Our target is large ribosomal subunit protein bL12, or possibly one domain of it.

Target sequence: MNINDIIKEIESLNIIELNNLVKEFEKKFNISINNFNNQNNNIDKNIKKNILEKNEFSVLLQEVGDKKISIIKIIREITNLGLREAKELVDKAPKIIKEKLTKLEAEEIKKKLENAGAKVILN

Starting minibinder: SLEEEFDLDESDRRIIAEDLADIRAGVNALLRSGGDDPRLLRETKEELADIIEFMVDASRENAERRAAQ

Backbone model:
Amino acid sequence: MNINDIIKEIESLNIIELNNLVKEFEKKFNISINNFNNQNNNIDKNIKKNILEKNEFSVLLQEVGDKKISIIKIIREITNLGLREAKELVDKAPKIIKEKLTKLEAEEIKKKLENAGAKVILN
Amino acid sequence: SLEEEFDLDESDRRIIAEDLADIRAGVNALLRSGGDDPRLLRETKEELADIIEFMVDASRENAERRAAQ
Repeated sequence: MNINDIIKEIESLNIIELNNLVKEFEKKFNISINNFNNQNNNIDKNIKKNILEKNEFSVLLQEVGDKKISIIKIIREITNLGLREAKELVDKAPKIIKEKLTKLEAEEIKKKLENAGAKVILN
Repeated sequence: SLEEEFDLDESDRRIIAEDLADIRAGVNALLRSGGDDPRLLRETKEELADIIEFMVDASRENAERRAAQ
């Protein structure tokens, strides 16, 4: 079965069928809440904000949120990184993911990431 | 079963499991409403499609790394 065909079938599912499909994924990946001691890596970095008007902006991914795969997908789209590199960026947040952007480009990227649940800062 | 078609490492599986928990919350909300939230339904479907794309991409990358060894 073609992956594209599977994705199209998802679009046509009703909620009952969607629930059944999600159950199959949950079985496959053995969903359990294994919240071992979550090390809080809140390294408070005092990043100097440059108030000067500039044409180059950076996008800082401060927090990834609950939709990590969506964030990884967006990062790959905007940076053209391979999947492993994008996974590393997400795992190492807070992290600058793109530099040398115009204000408009940076704001578009920030909006995409925030819509997926991330916390983003423009520098 | 999709299990046999995907070469996923433990990091990949953990990421998928975490995102599936969020999808489960969306599905449960839809079940309580009888599916009467088309925006949530679409968003939940999109998130699941993203997981499938991730599985394909990760599996391909892992297989390519093994072939290069």

All the structures and binding outcomes we discuss come from computation, not from measurement.

We begin with binder mutations L2F, E4D and A25R. In the opening loop, L2 rests on target F25 and E4 grazes target K28, while A25, in helix 1, has no regular partner. The model says these mutations strengthen the interface, so this variant becomes our baseline, the best design so far. F2 and D4 find no lasting contacts, but R25 forms a salt bridge with target D66, which binder D22 now also touches. That charge pairing may help, though we cannot separate the mutations.

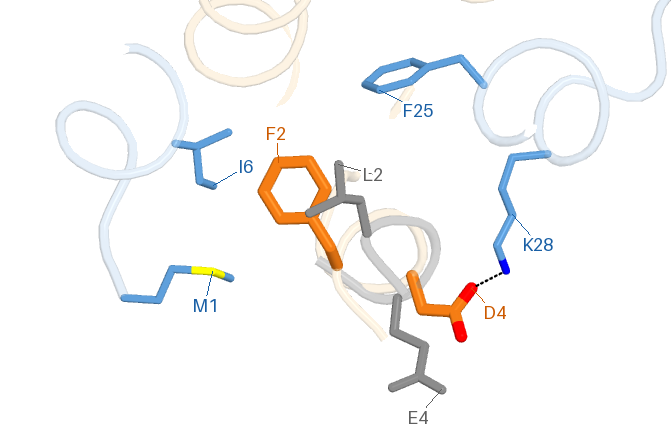
L2F and E4D near target M1, I6, F25 and K28, with old side chains gray, new ones orange and target residues blue. These views use one predicted model apiece and draw its polar contacts as dashes; some don't hold up in repeat predictions, and the text doesn't count them.

Now take I51L, in helix 2, where the isoleucine leans on target I69. With I51L, the binder is predicted to grip the target worse. The leucine keeps I69 and adds target F25, but binder D19 loses target K67 and its hydrogen bonds to the backbone of target K68 and I69. Moving a branch in the side chain seems enough to disturb a polar anchor.

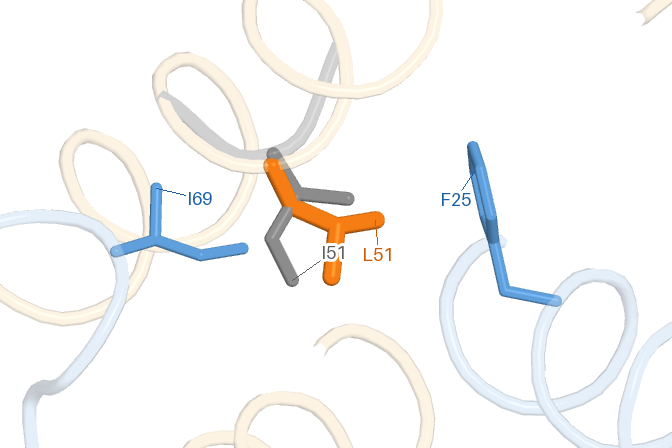
I51L with target F25 and I69.

Next come F2P and I16L. Loop residue F2 has no stable partner, and I16, in helix 1, lies against target F29. With these in place, the target is predicted to be engaged worse than by the baseline. P2 only brushes target K28 and L16 keeps F29, while the R25 salt bridge and binder I51's contact with target I69 disappear. Either mutation could be responsible.

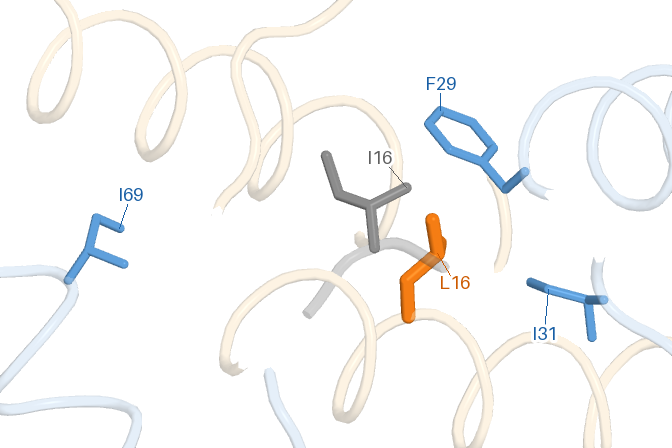
I16L with target F29, I31 and I69.

Consider D19A. This helix 1 aspartate nestles against target K67, K68 and I69, hydrogen bonding to the backbone of the latter two. The model says D19A weakens the interface. Alanine retains only I69, and binder D22 lets go of target D66. A methyl group cannot accept hydrogen bonds, which probably explains the cost.

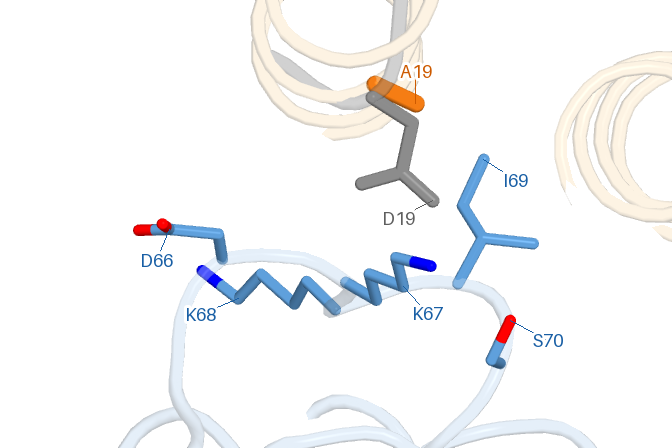
D19A with target D66 through S70.

We turn to S1Q and R25N. S1, at the binder's tip, skims target K28, and R25 pairs with target D66. With these mutations, the binder is expected to grip about the same, and the baseline stands. Q1 settles against K28, while N25 makes no lasting contact. So the salt bridge looks dispensable, unless the glutamine compensates for it.

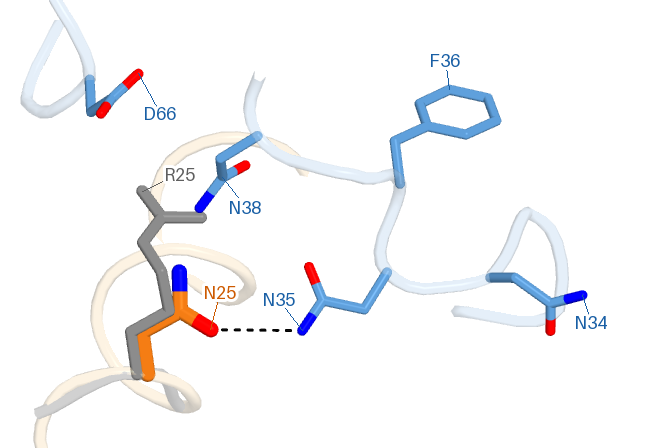
R25N near target N34, N35, F36, N38 and D66.

Now we pair E3L with N28D. Loop residue E3 touches target K28, and N28, in helix 1, has no consistent partner. With both in place, the target is engaged better in the prediction, and we carry both into a new baseline. L3 spreads across target E24, F25 and K28, binder I51 gains target F25, and D28 stays unengaged. Leucine suits an aromatic ring flanked by the carbon stems of charged residues, making it the likelier contributor, though it is not tested alone.

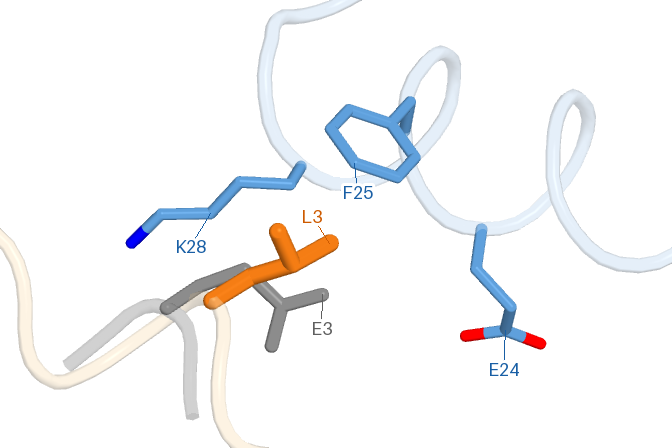
E3L with target E24, F25 and K28.

Here are D4W, D22R and F54A together. Loop residue D4 now forms a salt bridge with target K28, D22 in helix 1 sits by the similarly charged target D66, and F54 in helix 2 covers target I69, L83 and K87. The model says the trio greatly weakens the interface. The binder moves, W4 hydrogen bonds to K28 through backbone, and neither R22 nor A54 holds a partner. Binder S11 and D12 release target K87, and F2 loses a contact it had made with target F25. Removing the large ring from a hydrophobic patch is a plausible cause among several.

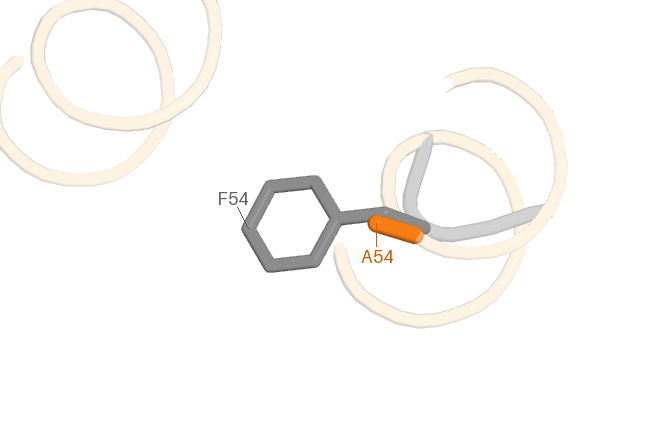
F54A, with the old binder laid onto the new pose and no target residue near enough to draw.

Within helix 1, we try I15V and D19E. Binder I15 touches target K68, I69 and K87, and D19 holds the backbone of target K68 and I69. With this pair, the predicted grip is worse. The shorter V15 misses K87, E19 keeps the hydrogen bonds but packs less with K68, and binder F2 leaves target F25. Side-chain length may matter even when the chemistry is conserved.

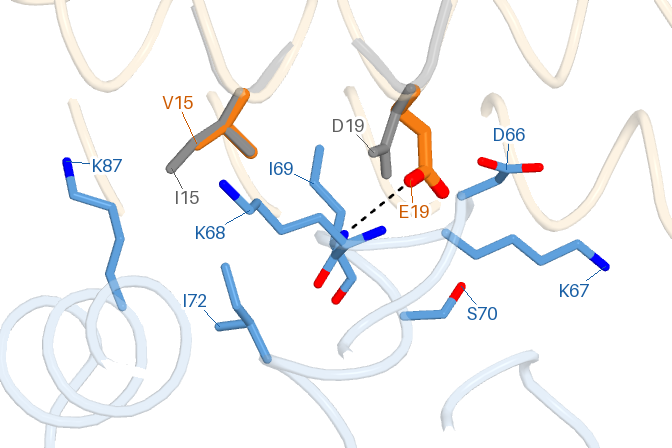
D19E and I15V with target D66 through S70, I72 and K87.

Next are D19P and I52F, replacing that same backbone-binding aspartate and a helix 2 isoleucine that meets target F25. With these in place, predicted engagement is far worse than the baseline's. The model cannot place the binder reliably, so we have no contacts to read. Proline could distort helix 1 and cannot replace the carboxylate, while phenylalanine could crowd the interface.

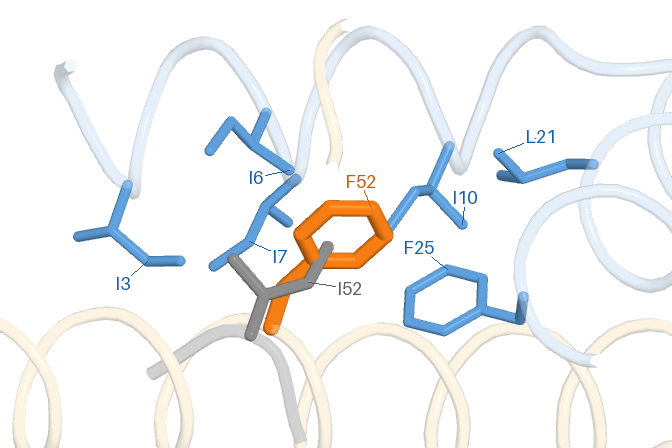
I52F with target I3, I6, I7, I10, L21 and F25.

Take L20F and D22N, both in helix 1. L20 sits against target F25 and F29, and D22 is beside target D66. The model says these mutations weaken the interface substantially. F20 adds target V22, and N22 hydrogen bonds to the backbone of D66, but binder L3, S11 and D19 lose contacts with target E24, K87 and K68, respectively. Perhaps the bulkier ring pries apart contacts elsewhere, although D22N may share the blame.

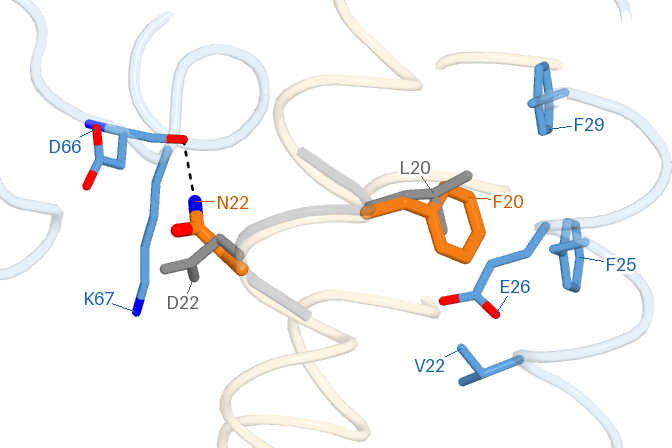
L20F and D22N with target V22, F25, E26, F29, D66 and K67.

Now come D12E, R13Q and D50K. In helix 1, D12 pairs with target K87 and R13 lies on target F29; in helix 2, D50 hydrogen bonds to target S70 and pairs with target K73. With this set, the modelled grip is far worse. The binder repositions: E12 takes K73, Q13 keeps F29, and K50 lands against target R84. Binder S11 loses target K87, and binder I15 loses target K68 and I69. Reversing a charge in such positive surroundings is a reasonable suspect.

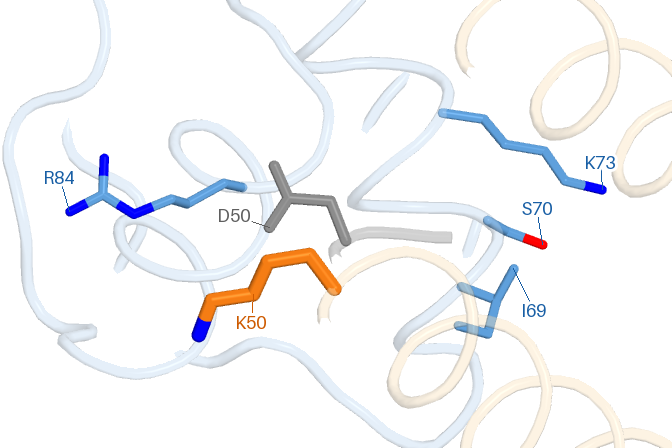
D50K with target I69, S70, K73 and R84.

Consider L3M with V27A. Loop residue L3 spans target E24, F25 and K28, and V27, in helix 1, meets target L18 and N19. With these in place, the target is predicted to be engaged far worse. M3 loses E24 and A27 loses L18, while binder F2, D4 and R24 give up contacts with target F25, K28 and N19, respectively. Trading branched side chains for a flexible one and a small one may loosen both sites.

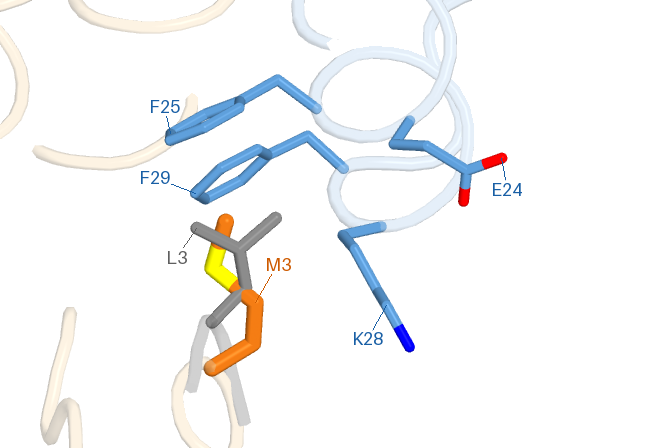
L3M with target E24, F25, K28 and F29.

We combine D19E, I51L and I52V. D19 holds the target backbone at K68 and I69; in helix 2, I51 touches target F25 and I69, and I52 touches F25. The model says the combination sharply weakens the interface. E19 keeps only I69, without the hydrogen bonds, L51 keeps only F25, and V52 adds target I3. Binder D50 also loses target S70. Those backbone bonds vanished with I51L alone too, suggesting the same disturbance.

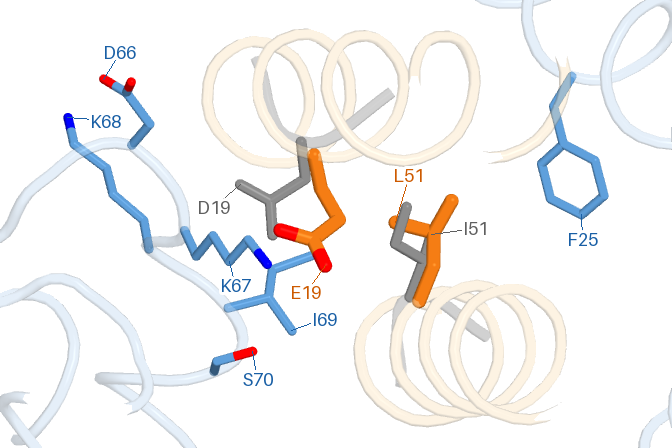
D19E and I51L with target F25 and D66 through S70.

Now E47R, a helix 2 charge reversal where the glutamate touches target K67. With E47R, the computed grip is about the same, so we keep the baseline. The binder settles differently, with R47 against target R84 and salt-bridged to target E85. Binder S11 and D12 swap target K87 for K73, which D9 also engages, and L3 loses target E24. Gains and losses appear to cancel.

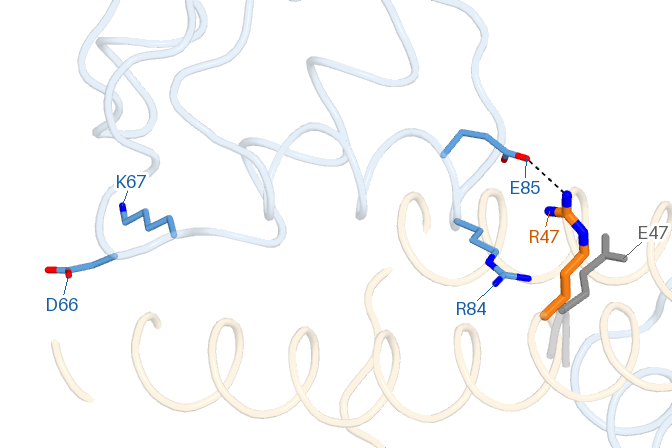
E47R with target D66, K67, R84 and E85.

Next is E61D, in helix 2, where the glutamate rests on target L83 and hydrogen bonds to its backbone. With E61D in place, the target is predicted to be engaged as well as by the baseline, which stays. The shorter aspartate only grazes target L83 and R84. Binder I15 gains target I72, R65 touches R84, and R13 approaches the positive target K28. The lost hydrogen bond seems inessential in this arrangement.

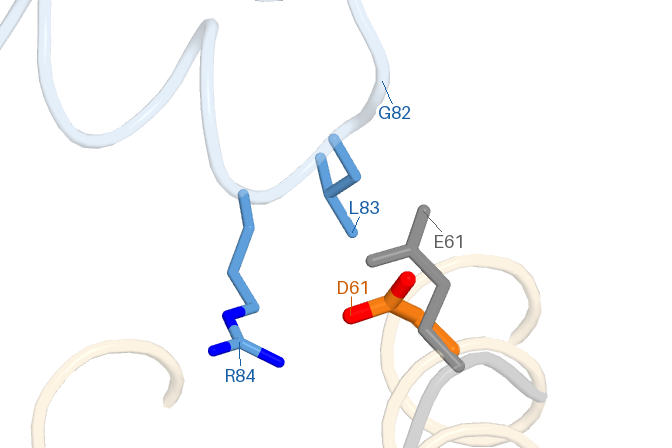
E61D with target G82, L83 and R84.

Back in the loop, we try L8F, where the leucine contacts target F29. The model says L8F weakens the interface. The new ring still meets F29, but binder I51 loses target F25, and binder R13 nears target K28. Extra bulk may nudge the binder without buying any new partner.

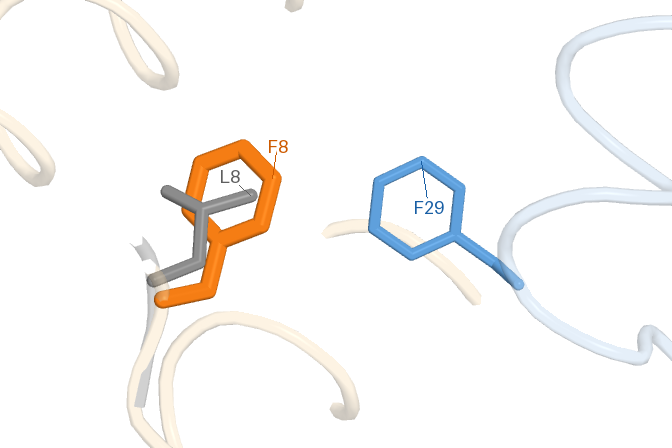
L8F with target F29.

Take R65I, late in helix 2, where the arginine lies near another positive charge, target R84. With R65I, the binder is predicted to grip better, and this becomes the baseline. The binder reseats itself, with I65 against target K67. Binder D9, S11 and D12 engage target K73, while the S11 and D12 links to target K87 and binder I15's contact with target K68 go. E47R produces a similar switch without a gain, so relieving repulsion and adding a nonpolar contact may be what counts.

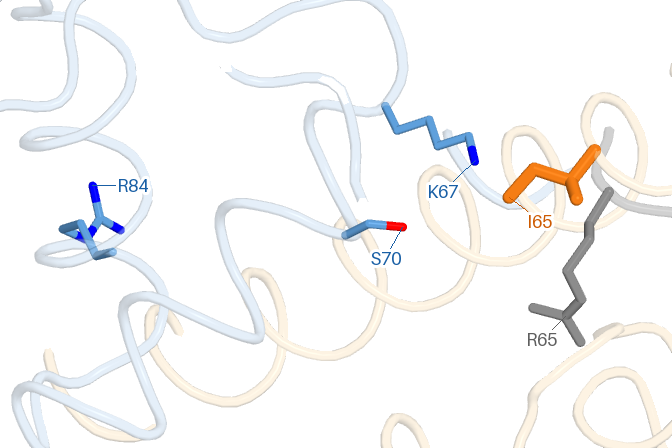
R65I with target K67, S70 and R84.

That variant is our overall best, carrying L2F, E3L, E4D, A25R, N28D and R65I. Its interface is modelled with confidence, and it is predicted to bind far better than the start.

Final sequence: SFLDEFDLDESDRRIIAEDLADIRRGVDALLRSGGDDPRLLRETKEELADIIEFMVDASRENAEIRAAQ

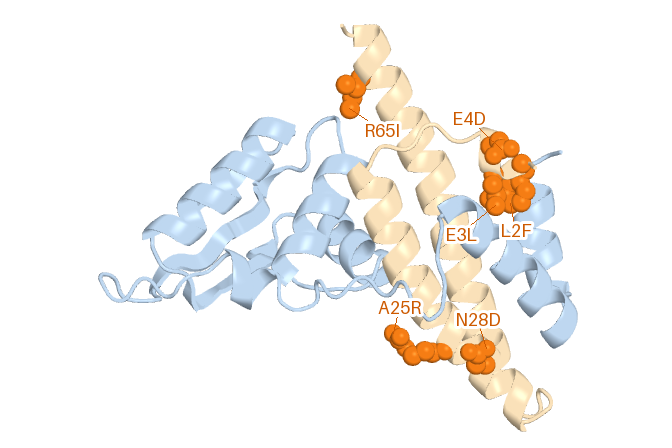
The final complex, target pale blue and binder pale orange, with side chains that differ from the start as orange spheres.

So what does this target want? The predictions favor broad hydrophobic cover of target F25 and F29, supplied by binder F2, L3, L8, I16, L20, L48, I52 and M55. Binder V27 and T44 cover target L18, and binder F54 lays an aromatic ring against target I69, K73 and L83.

Around that core, they favor acids facing the target's positive charges: binder D4 at K28, D9 and D12 at K73, E18 and D19 at R76, and D50 at R84. Binder R24 and K45 add hydrogen bonds to target N19 and to the backbone of target E11 and L13, respectively. The target backbone at K68 and I69 suits a carboxylate, first from binder D19 and, in the final arrangement, from E61, so the earlier tolerance of E61D may no longer hold. At binder position 65, isoleucine is preferred to arginine.

The predictions argue against L8F, I51L and D19A, each tested alone before the binder reseats. More tentatively, because these mutations come in groups, they discourage shrinking binder I15, V27 or F54, enlarging L20 or I52, putting proline in helix 1, or placing a positive charge at position 50.